# Fitting a nanobody to a Bacillaceae DUF3889 protein

A methionine on a helix offers a flexible, greasy side chain at this site on a DUF3889 domain-containing protein from Bacillaceae. The helix also carries charged residues, and a neighbouring strand offers backbone for hydrogen bonding.

Target sequence: MNRILILLLLCLPAVLVQEQTQASAEAHVQSYEEYGRVAMKKTMEKYPGAQITDYLHVGKKTKGIISTETFKLVLKERGKTFEIFVYVEYNEKTKKVTNVTFKDA

Starting nanobody (VHH): QVQLVESGGGLVQPGGSLRLSCAASGSDVIFLLMGWYRQAPGEQRESVASMNRRGQAFYADSVKGRFTISRDNAKNTVALQMNSLKPEDTAVYYCHAFAHRLGELLDYWGQGTQVTVSS

Co-folded model of the target and the binder:
Amino acid sequence: MNRILILLLLCLPAVLVQEQTQASAEAHVQSYEEYGRVAMKKTMEKYPGAQITDYLHVGKKTKGIISTETFKLVLKERGKTFEIFVYVEYNEKTKKVTNVTFKDA
Amino acid sequence: QVQLVESGGGLVQPGGSLRLSCAASGSDVIFLLMGWYRQAPGEQRESVASMNRRGQAFYADSVKGRFTISRDNAKNTVALQMNSLKPEDTAVYYCHAFAHRLGELLDYWGQGTQVTVSS
């Protein structure tokens, strides 16, 4: 559902590129929610049989041009509940995700 | 079937207050985030406020200190108390939910409610 959120920032016909593709980039950057959605989607890939039952934004750390958003997710799989941390690293200038890693909570 | 039903929009003078409310319904669904987006004419839809199941809230900088989001997990309702309203807050306000249902992560949207701040 979120494949449109980075909608056409880049790509093709140069003529209207600023008006059609770039107008809202700043609005999308106001929220950690986009990186939280990445965290949840990557978690579903790693744990395809699990249900995410809670989600928390823990915080953000920046080191040079790399920022890391940290999320804590509560998962339920086959009646068992467990928690994980998900670290979403991204380039602060491009806003593109560069890595997603996991750690047991 | 998941539905979001919004209420509380209207016309108000600058400095006034409004309270938006949204009730989510559905079975076999866990609403991970609930919140509000808004869209003014000619602009993109932007996040205003959101809240997770544990009560952690996010606010856009432009509304921080003036708007308060609240959520009732038992009733699956989310509300937005909007104080000190400005003409710049004029927009259609959409209830939004990000939910886990039957192994999928999905966005759900309300129909939108108009908020107009004008003297």
């Amino acid at each position: 559902m979120n494949r449109i959120l980075i909608l056409l920032l880049l790509c093709l016909p140069a003529v209207l590129v600023q008006e059609q593709t770039q107008a809202s980039a700043e609005a999308h950057v106001q929220s950690y929610e986009e990186y939280g959605r990445v965290a949840m989607k990557k978690t579903m890939e790693k744990y395809p049989g699990a249900q995410i039952t809670d989600y928390l934004h823990v915080g953000k750390k920046t080191k040079g041009i790399i920022s890391t958003e940290t999320f804590k997710l509560v998962l339920k799989e086959r009646g068992k509940t467990f928690e994980i941390f998900v670290y979403v690293e991204y380039n602060e200038k491009t806003k593109k995700v560069t890595n997603v890693t996991f750690k047991d909570a | 079937q998941v539905q979001l039903v919004e209420s509380g929009g209207g016309l108000v003078q600058p400095g006034g207050s409004l309270r938006l409310s949204c009730a989510a319904s559905g079975s076999d669904v866990i609403f991970l985030l609930m919140g509000w987006y808004r869209q003014a004419p000619g602009e993109q839809r932007e996040s205003v406020a959101s809240m997770n199941r544990r009560g952690q809230a996010f606010y856009a900088d432009s509304v921080k200190g003036r708007f308060t989001i609240s959520r009732d997990n038992a009733k699956n309702t989310v509300a937005l108390q909007m104080n000190s309203l400005k003409p710049e807050d004029t927009a259609v306000y959409y209830c939004h939910a990000f939910a886990h249902r039957l192994g999928e992560l999905l966005d759900y949207w309300g129909q939108g409610t108009q908020v107009t701040v004008s003297s």

Numbering runs sequentially along each chain, without an antibody scheme. Every structure and binding change here is a computed prediction, unconfirmed by measurement. Each step edits the current lead and is compared with it.

## 1. Position 32 in CDR1

Changing L to A at position 32 is predicted to hurt binding. The binder's L32 rests against the target's M40 and I52, bridging helix and strand. With alanine, the binder cannot be placed reliably, perhaps because a methyl group is too short to fill that space.

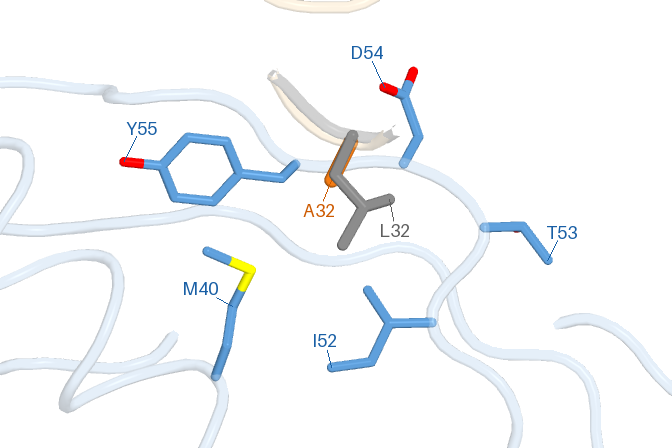
L to A at position 32, overlaid on the earlier pose near target M40 and I52, with the old side chain gray, the new one orange and target residues blue. Throughout, dashed lines are the polar contacts of just the one model drawn; some don't hold up in repeat predictions, and the text doesn't count them.

## 2. Position 98 in CDR3

For F to Y at position 98, the predicted change in binding is an increase. Both rings lie against the target's R37 and M40, but the pose shifts. Binder R54 gains a salt bridge to target D54, binder L105 reaches target I52, and binder R53 loses its contact with D54. The benefit may come from this resettling, since the hydroxyl has no evident partner. Y98 is carried forward.

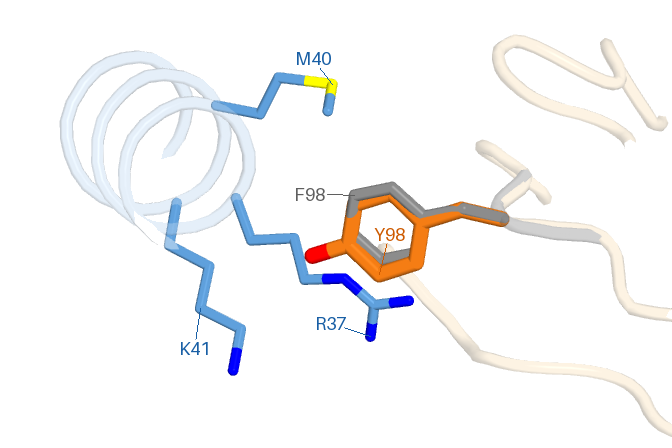
F to Y at position 98 beside target R37 and M40, with the old binder overlaid on the new pose.

## 3. Position 105 in CDR3

Checked in silico, L to N at position 105 looks like a major downgrade. Leucine covers the target's M40, K41, M44 and I52, whereas asparagine leaves M40 and only grazes the rest. Binder H100 also loses its hydrogen bond to the target's I52 backbone. A polar amide probably suits this greasy patch poorly.

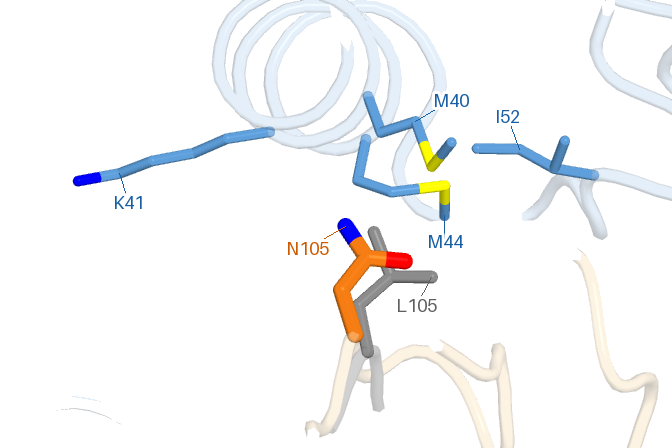
L to N at position 105 near target M40, K41, M44 and I52, with the old binder overlaid on the new pose.

## 4. Position 96 in CDR3

What H to Q at position 96 does, in the model, is leave binding about as it was. Histidine hydrogen-bonds to the target's R37, while glutamine only brushes R37 and E33. That bond seems dispensable here, but the current lead keeps H96.

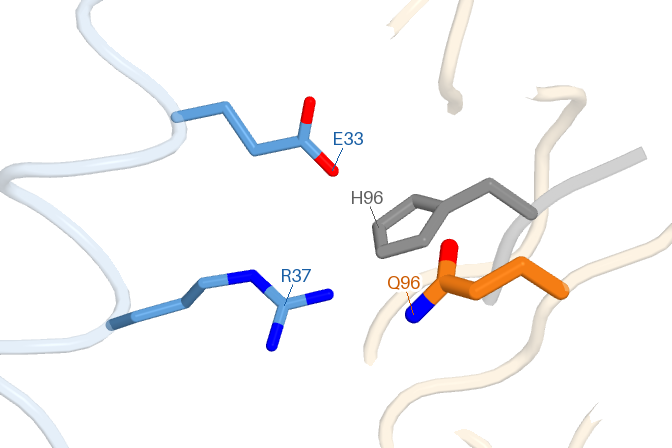
H to Q at position 96 beside target E33 and R37.

## 5. Position 30 in CDR1

The variant with I to R at position 30 is predicted to bind far more weakly than the current lead. Isoleucine sits against Q51 and T53 on the target's strand. With arginine, no dependable pose emerges, so a mismatch in length or charge is only a guess.

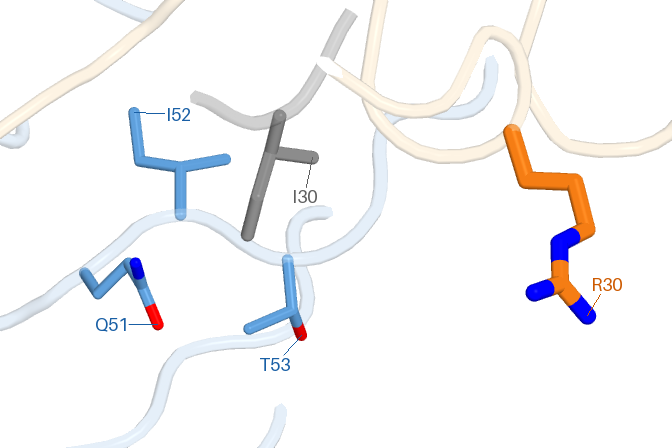
I to R at position 30, overlaid on the earlier pose near target Q51 and T53.

## 6. Position 98 in CDR3

Basically, Y to S at position 98 pushes predicted binding downward. Serine hardly reaches the target's R37 and M40, which the ring covers. Binder L32 picks up target T53, but binder L105 loses target I52. The likely cost is the ring's broad surface, which a hydroxyl alone cannot replace.

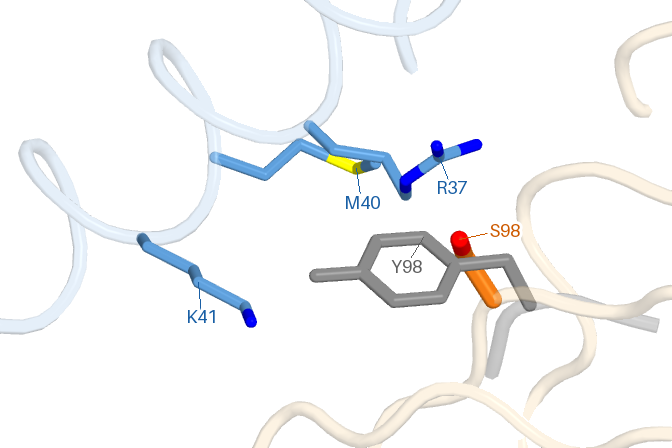
Y to S at position 98 beside target R37 and M40.

## 7. Positions 32 and 107

Combining L to A at position 32 with D to P at position 107 is predicted to hurt binding badly. In the current lead, L32 touches the target's I52 and CDR3's D107 forms a salt bridge with target R37. The variant has no trustworthy pose. Proline removes the charge and constrains the backbone, but its share is unclear because the alanine is already unfavorable alone.

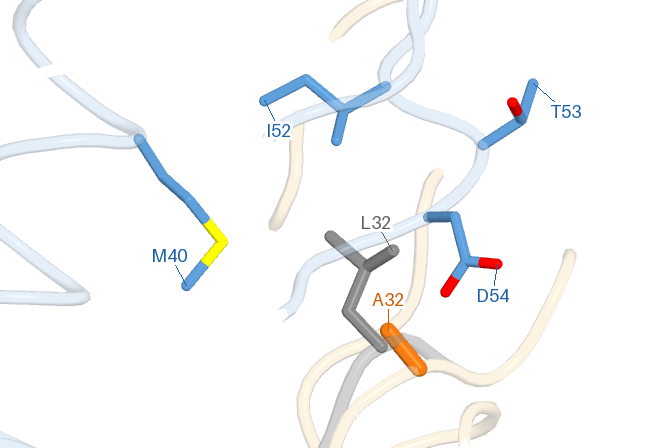
L to A at position 32, overlaid on the earlier pose near target M40 and I52.

## 8. Positions 30 and 32

For I to L at position 30 plus L to I at position 32, the computed change in binding is a large decrease. The original residues meet the target's Q51, T53 and I52, and the swapped pair yields no convincing pose. Size and hydrophobicity are preserved, so branching probably matters at one or both positions.

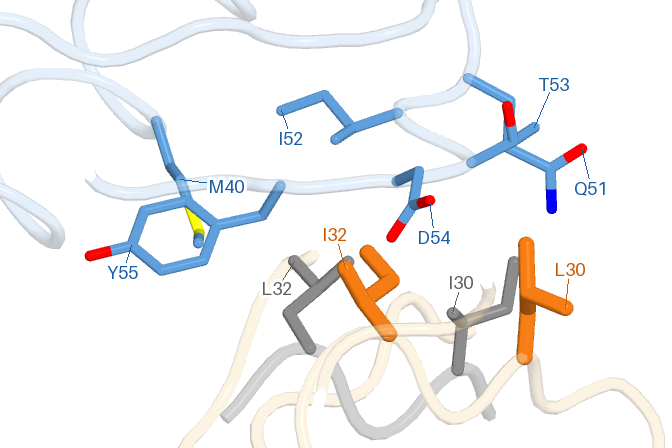
I to L at position 30 and L to I at position 32 near target M40, Q51, I52 and T53.

## 9. Position 30 in CDR1

In silico, I to H at position 30 looks like a downgrade. Histidine keeps contact with the target's T53 and hydrogen-bonds to its backbone, but gives up Q51. Binder L105 also slips off target I52. The new bond apparently does not make up for isoleucine's fit.

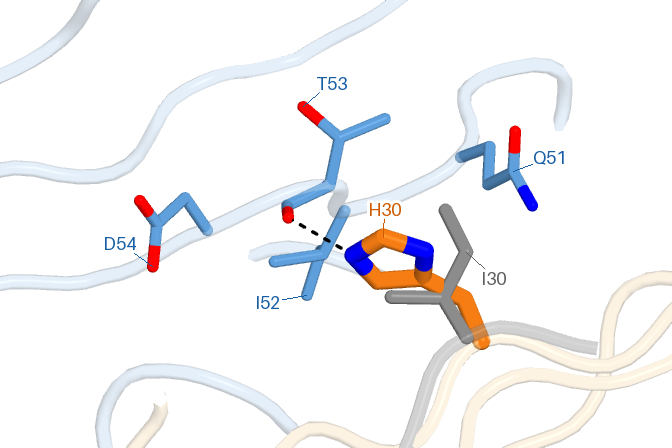
I to H at position 30 near target Q51 and T53, with the old binder overlaid on the new pose.

## 10. Position 52 in CDR2

What N to T at position 52 does is leave predicted binding roughly unchanged. A hydrogen bond to the target's Y55 backbone gives way to nonpolar contact with that residue. Binder L32 gains target T53, while binder Y37 loses its hydrogen bond to target R37 and binder L105 loses target I52. These trades seem to cancel, and N52 stays.

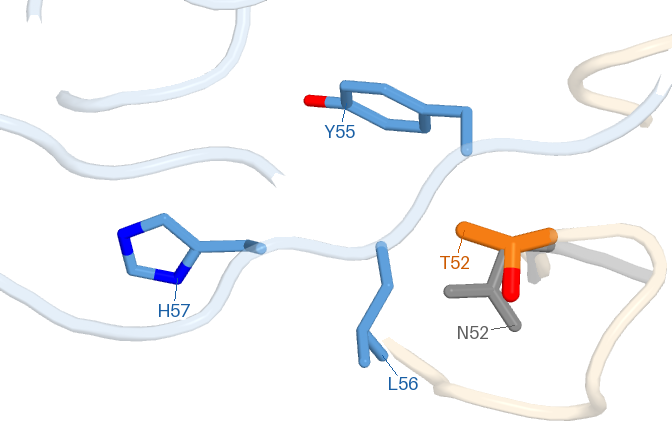
N to T at position 52 beside target Y55, L56 and H57.

## 11. Position 105 in CDR3

The variant with I in place of L at position 105 is a weaker predicted binder than the current lead. Isoleucine keeps the target's M40 and M44 but misses K41 and I52. It branches closer to the backbone, which may limit its spread across the patch.

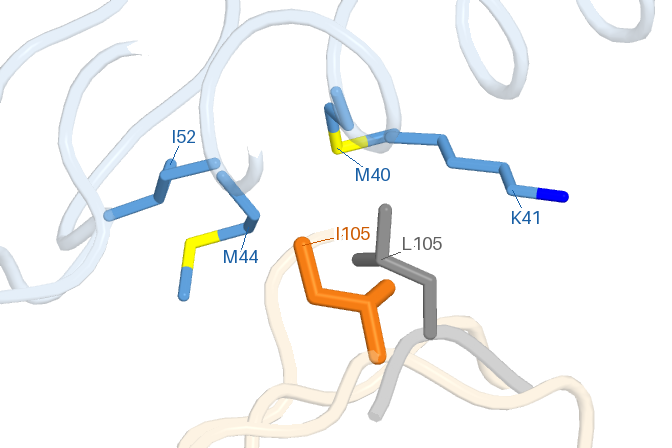
L to I at position 105 near target M40, K41, M44 and I52.

## 12. Position 98 in CDR3

Y to W at position 98 pushes modelled binding downward. Tryptophan keeps the target's R37 and M40 and adds G36 and Y55, and binder L32 gains target T53. However, binder Y37 and H96 both lose hydrogen bonds to target R37, and binder I30 leaves target Q51. The larger ring seems to gain surface at its neighbours' expense.

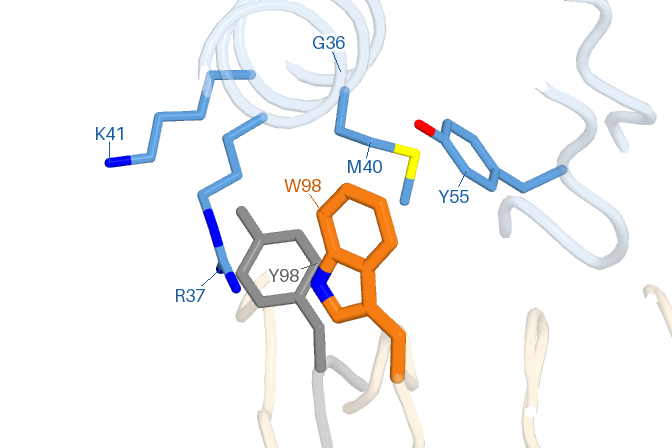
Y to W at position 98 among target G36, R37, M40 and Y55.

## 13. Positions 53 and 100

Together, R to P at position 53 and H to M at position 100 are predicted to help binding. In CDR2, proline gives up a hydrogen bond to the target's T53 backbone and sits lightly by D54 and Y55. In CDR3, methionine keeps histidine's contacts with target M44, Q51 and I52, without the bond to I52's backbone. Binder L33 gains target M40, while binder L105 loses target I52.

Proline may stiffen its loop and methionine may suit the greasy surroundings, but neither is tested alone. Both are carried forward.

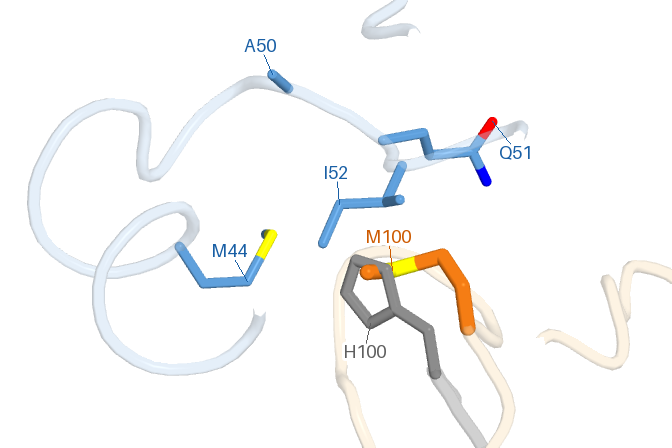
H to M at position 100 beside target M44, Q51 and I52.

## 14. Positions 30 and 99

For I to T at position 30 with A to V at position 99, the predicted change in binding is a decrease. Isoleucine rests on the target's T53, while the smaller, more polar threonine only skims T53 and I52. Neither residue at CDR3 position 99 holds a lasting target contact. That points toward position 30, though valine could act through loop shape.

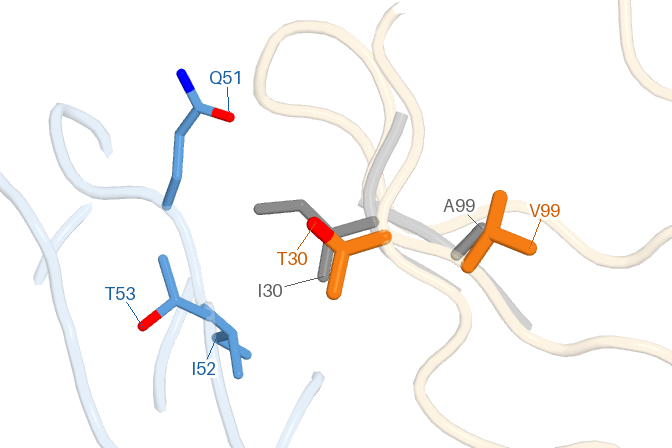
I to T at position 30 and A to V at position 99, with target Q51, I52 and T53.

## 15. Positions 54 and 98

Checked computationally, R to K at position 54 with Y to L at position 98 looks like a downgrade. In CDR2, lysine keeps the salt bridge to target D54 and the contact with target L56, but fits less closely against D54. Leucine still meets target R37 and M40. Binder L33 loses M40, and binder Y37 loses its bond to R37. Losing the flat ring could matter, but the edits cannot be separated.

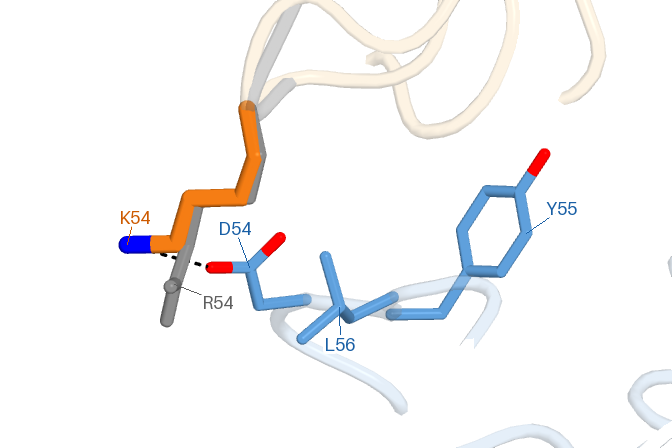
R to K at position 54 near target D54 and L56, with the old binder overlaid on the new pose.

## 16. Position 33 in CDR1

What L to S at position 33 does is reduce predicted binding. Leucine lies against the target's M40 and Y55, whereas serine makes only faint contact with target E33 and Y55. Binder L32 gains target T53, but the small polar side chain probably leaves a hydrophobic space unfilled.

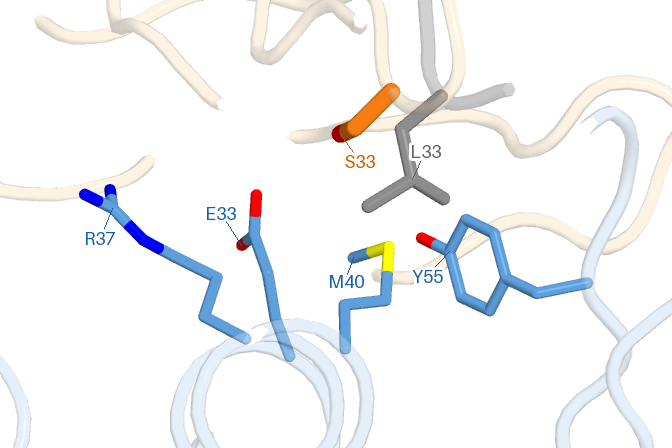
L to S at position 33 near target E33, M40 and Y55.

## 17. Position 33 in CDR1

The variant with L to F at position 33 is predicted to bind far more strongly than the current lead. Phenylalanine keeps the target's M40 and Y55 and extends to target E33. Binder L105 regains target I52, although binder Y37 loses its bond to target R37. The ring plausibly fills the space between helix and strand more completely, and methionine and tyrosine are good partners for aromatics. F33 is carried forward.

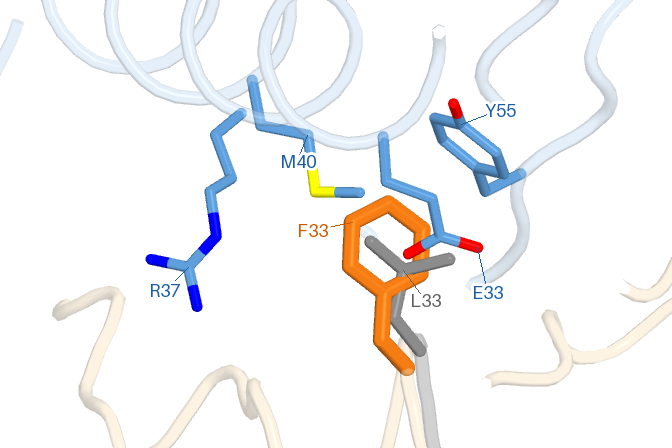
L to F at position 33 near target E33, M40 and Y55.

## 18. Positions 32 and 50

Pairing L to E at position 32 with S to Y at position 50 pushes predicted binding sharply downward. In the current lead, L32 touches the target's M40 and I52, and CDR2's S50 hydrogen-bonds to target E33. The variant gives no reliable pose. A charge against nonpolar residues, a bulky ring in serine's place, or both could be responsible.

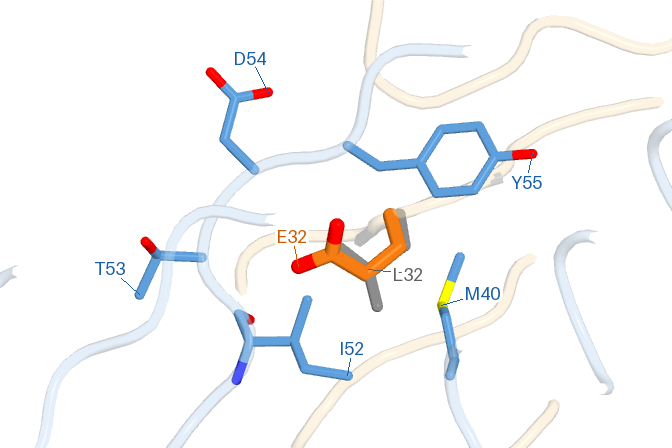
L to E at position 32, overlaid on the earlier pose near target M40 and I52.

## 19. Position 33 in CDR1

Changing F to Y at position 33 is predicted to hurt binding. Tyrosine keeps the contacts with target E33, M40 and Y55 and adds hydrogen bonds to Y55 and the E33 backbone. Binder Q56 gains target L56, while binder L105 loses target I52. The contacts do not readily explain the drop, though burying a hydroxyl may cost more than its bonds return.

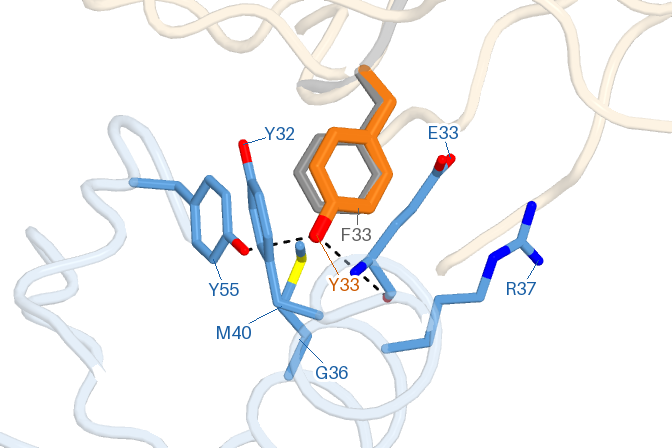
F to Y at position 33 among target E33, M40 and Y55.

## What this target wants

The best design comes from step 17 and carries L to F at position 33, R to P at position 53, F to Y at position 98 and H to M at position 100. It is predicted to bind far better than the start, with a confidently modelled interface.

Final sequence: QVQLVESGGGLVQPGGSLRLSCAASGSDVIFLFMGWYRQAPGEQRESVASMNPRGQAFYADSVKGRFTISRDNAKNTVALQMNSLKPEDTAVYYCHAYAMRLGELLDYWGQGTQVTVSS

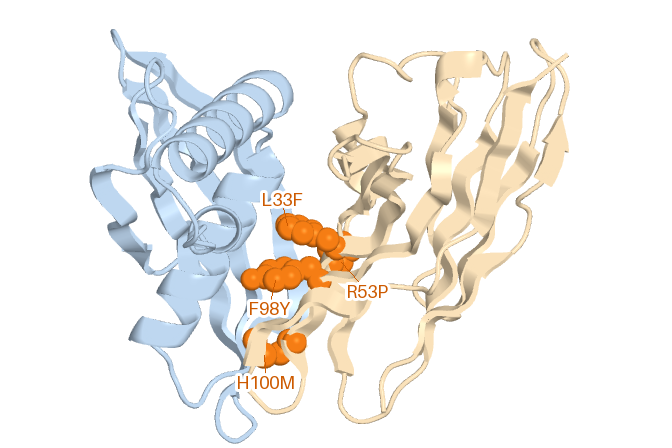
The final complex, with the target pale blue, the binder pale orange and side chains that differ from the start as orange spheres.

The predictions favor well-fitted hydrophobic cover around the target's M40, extending to M44, I52 and Y55. On the binder, that means leucine at 32 and 105, phenylalanine at 33 and tyrosine at 98, with isoleucine at 30 against the strand. P53 and M100 are favored as a pair.

Around this core, the best model keeps salt bridges from binder R54 to target D54 and from binder D107 to target R37, plus a hydrogen bond from binder S50 to target E33, though none is tested alone. Binder positions 52 and 96 tolerate the polar replacements tried.

The predictions argue against shrinking 32, 33 or 98, putting polar residues at 30 or 105, changing the branching at 105, and using tryptophan at 98 or tyrosine at 33. On this surface, they generally favor a close nonpolar fit over extra hydrogen bonds.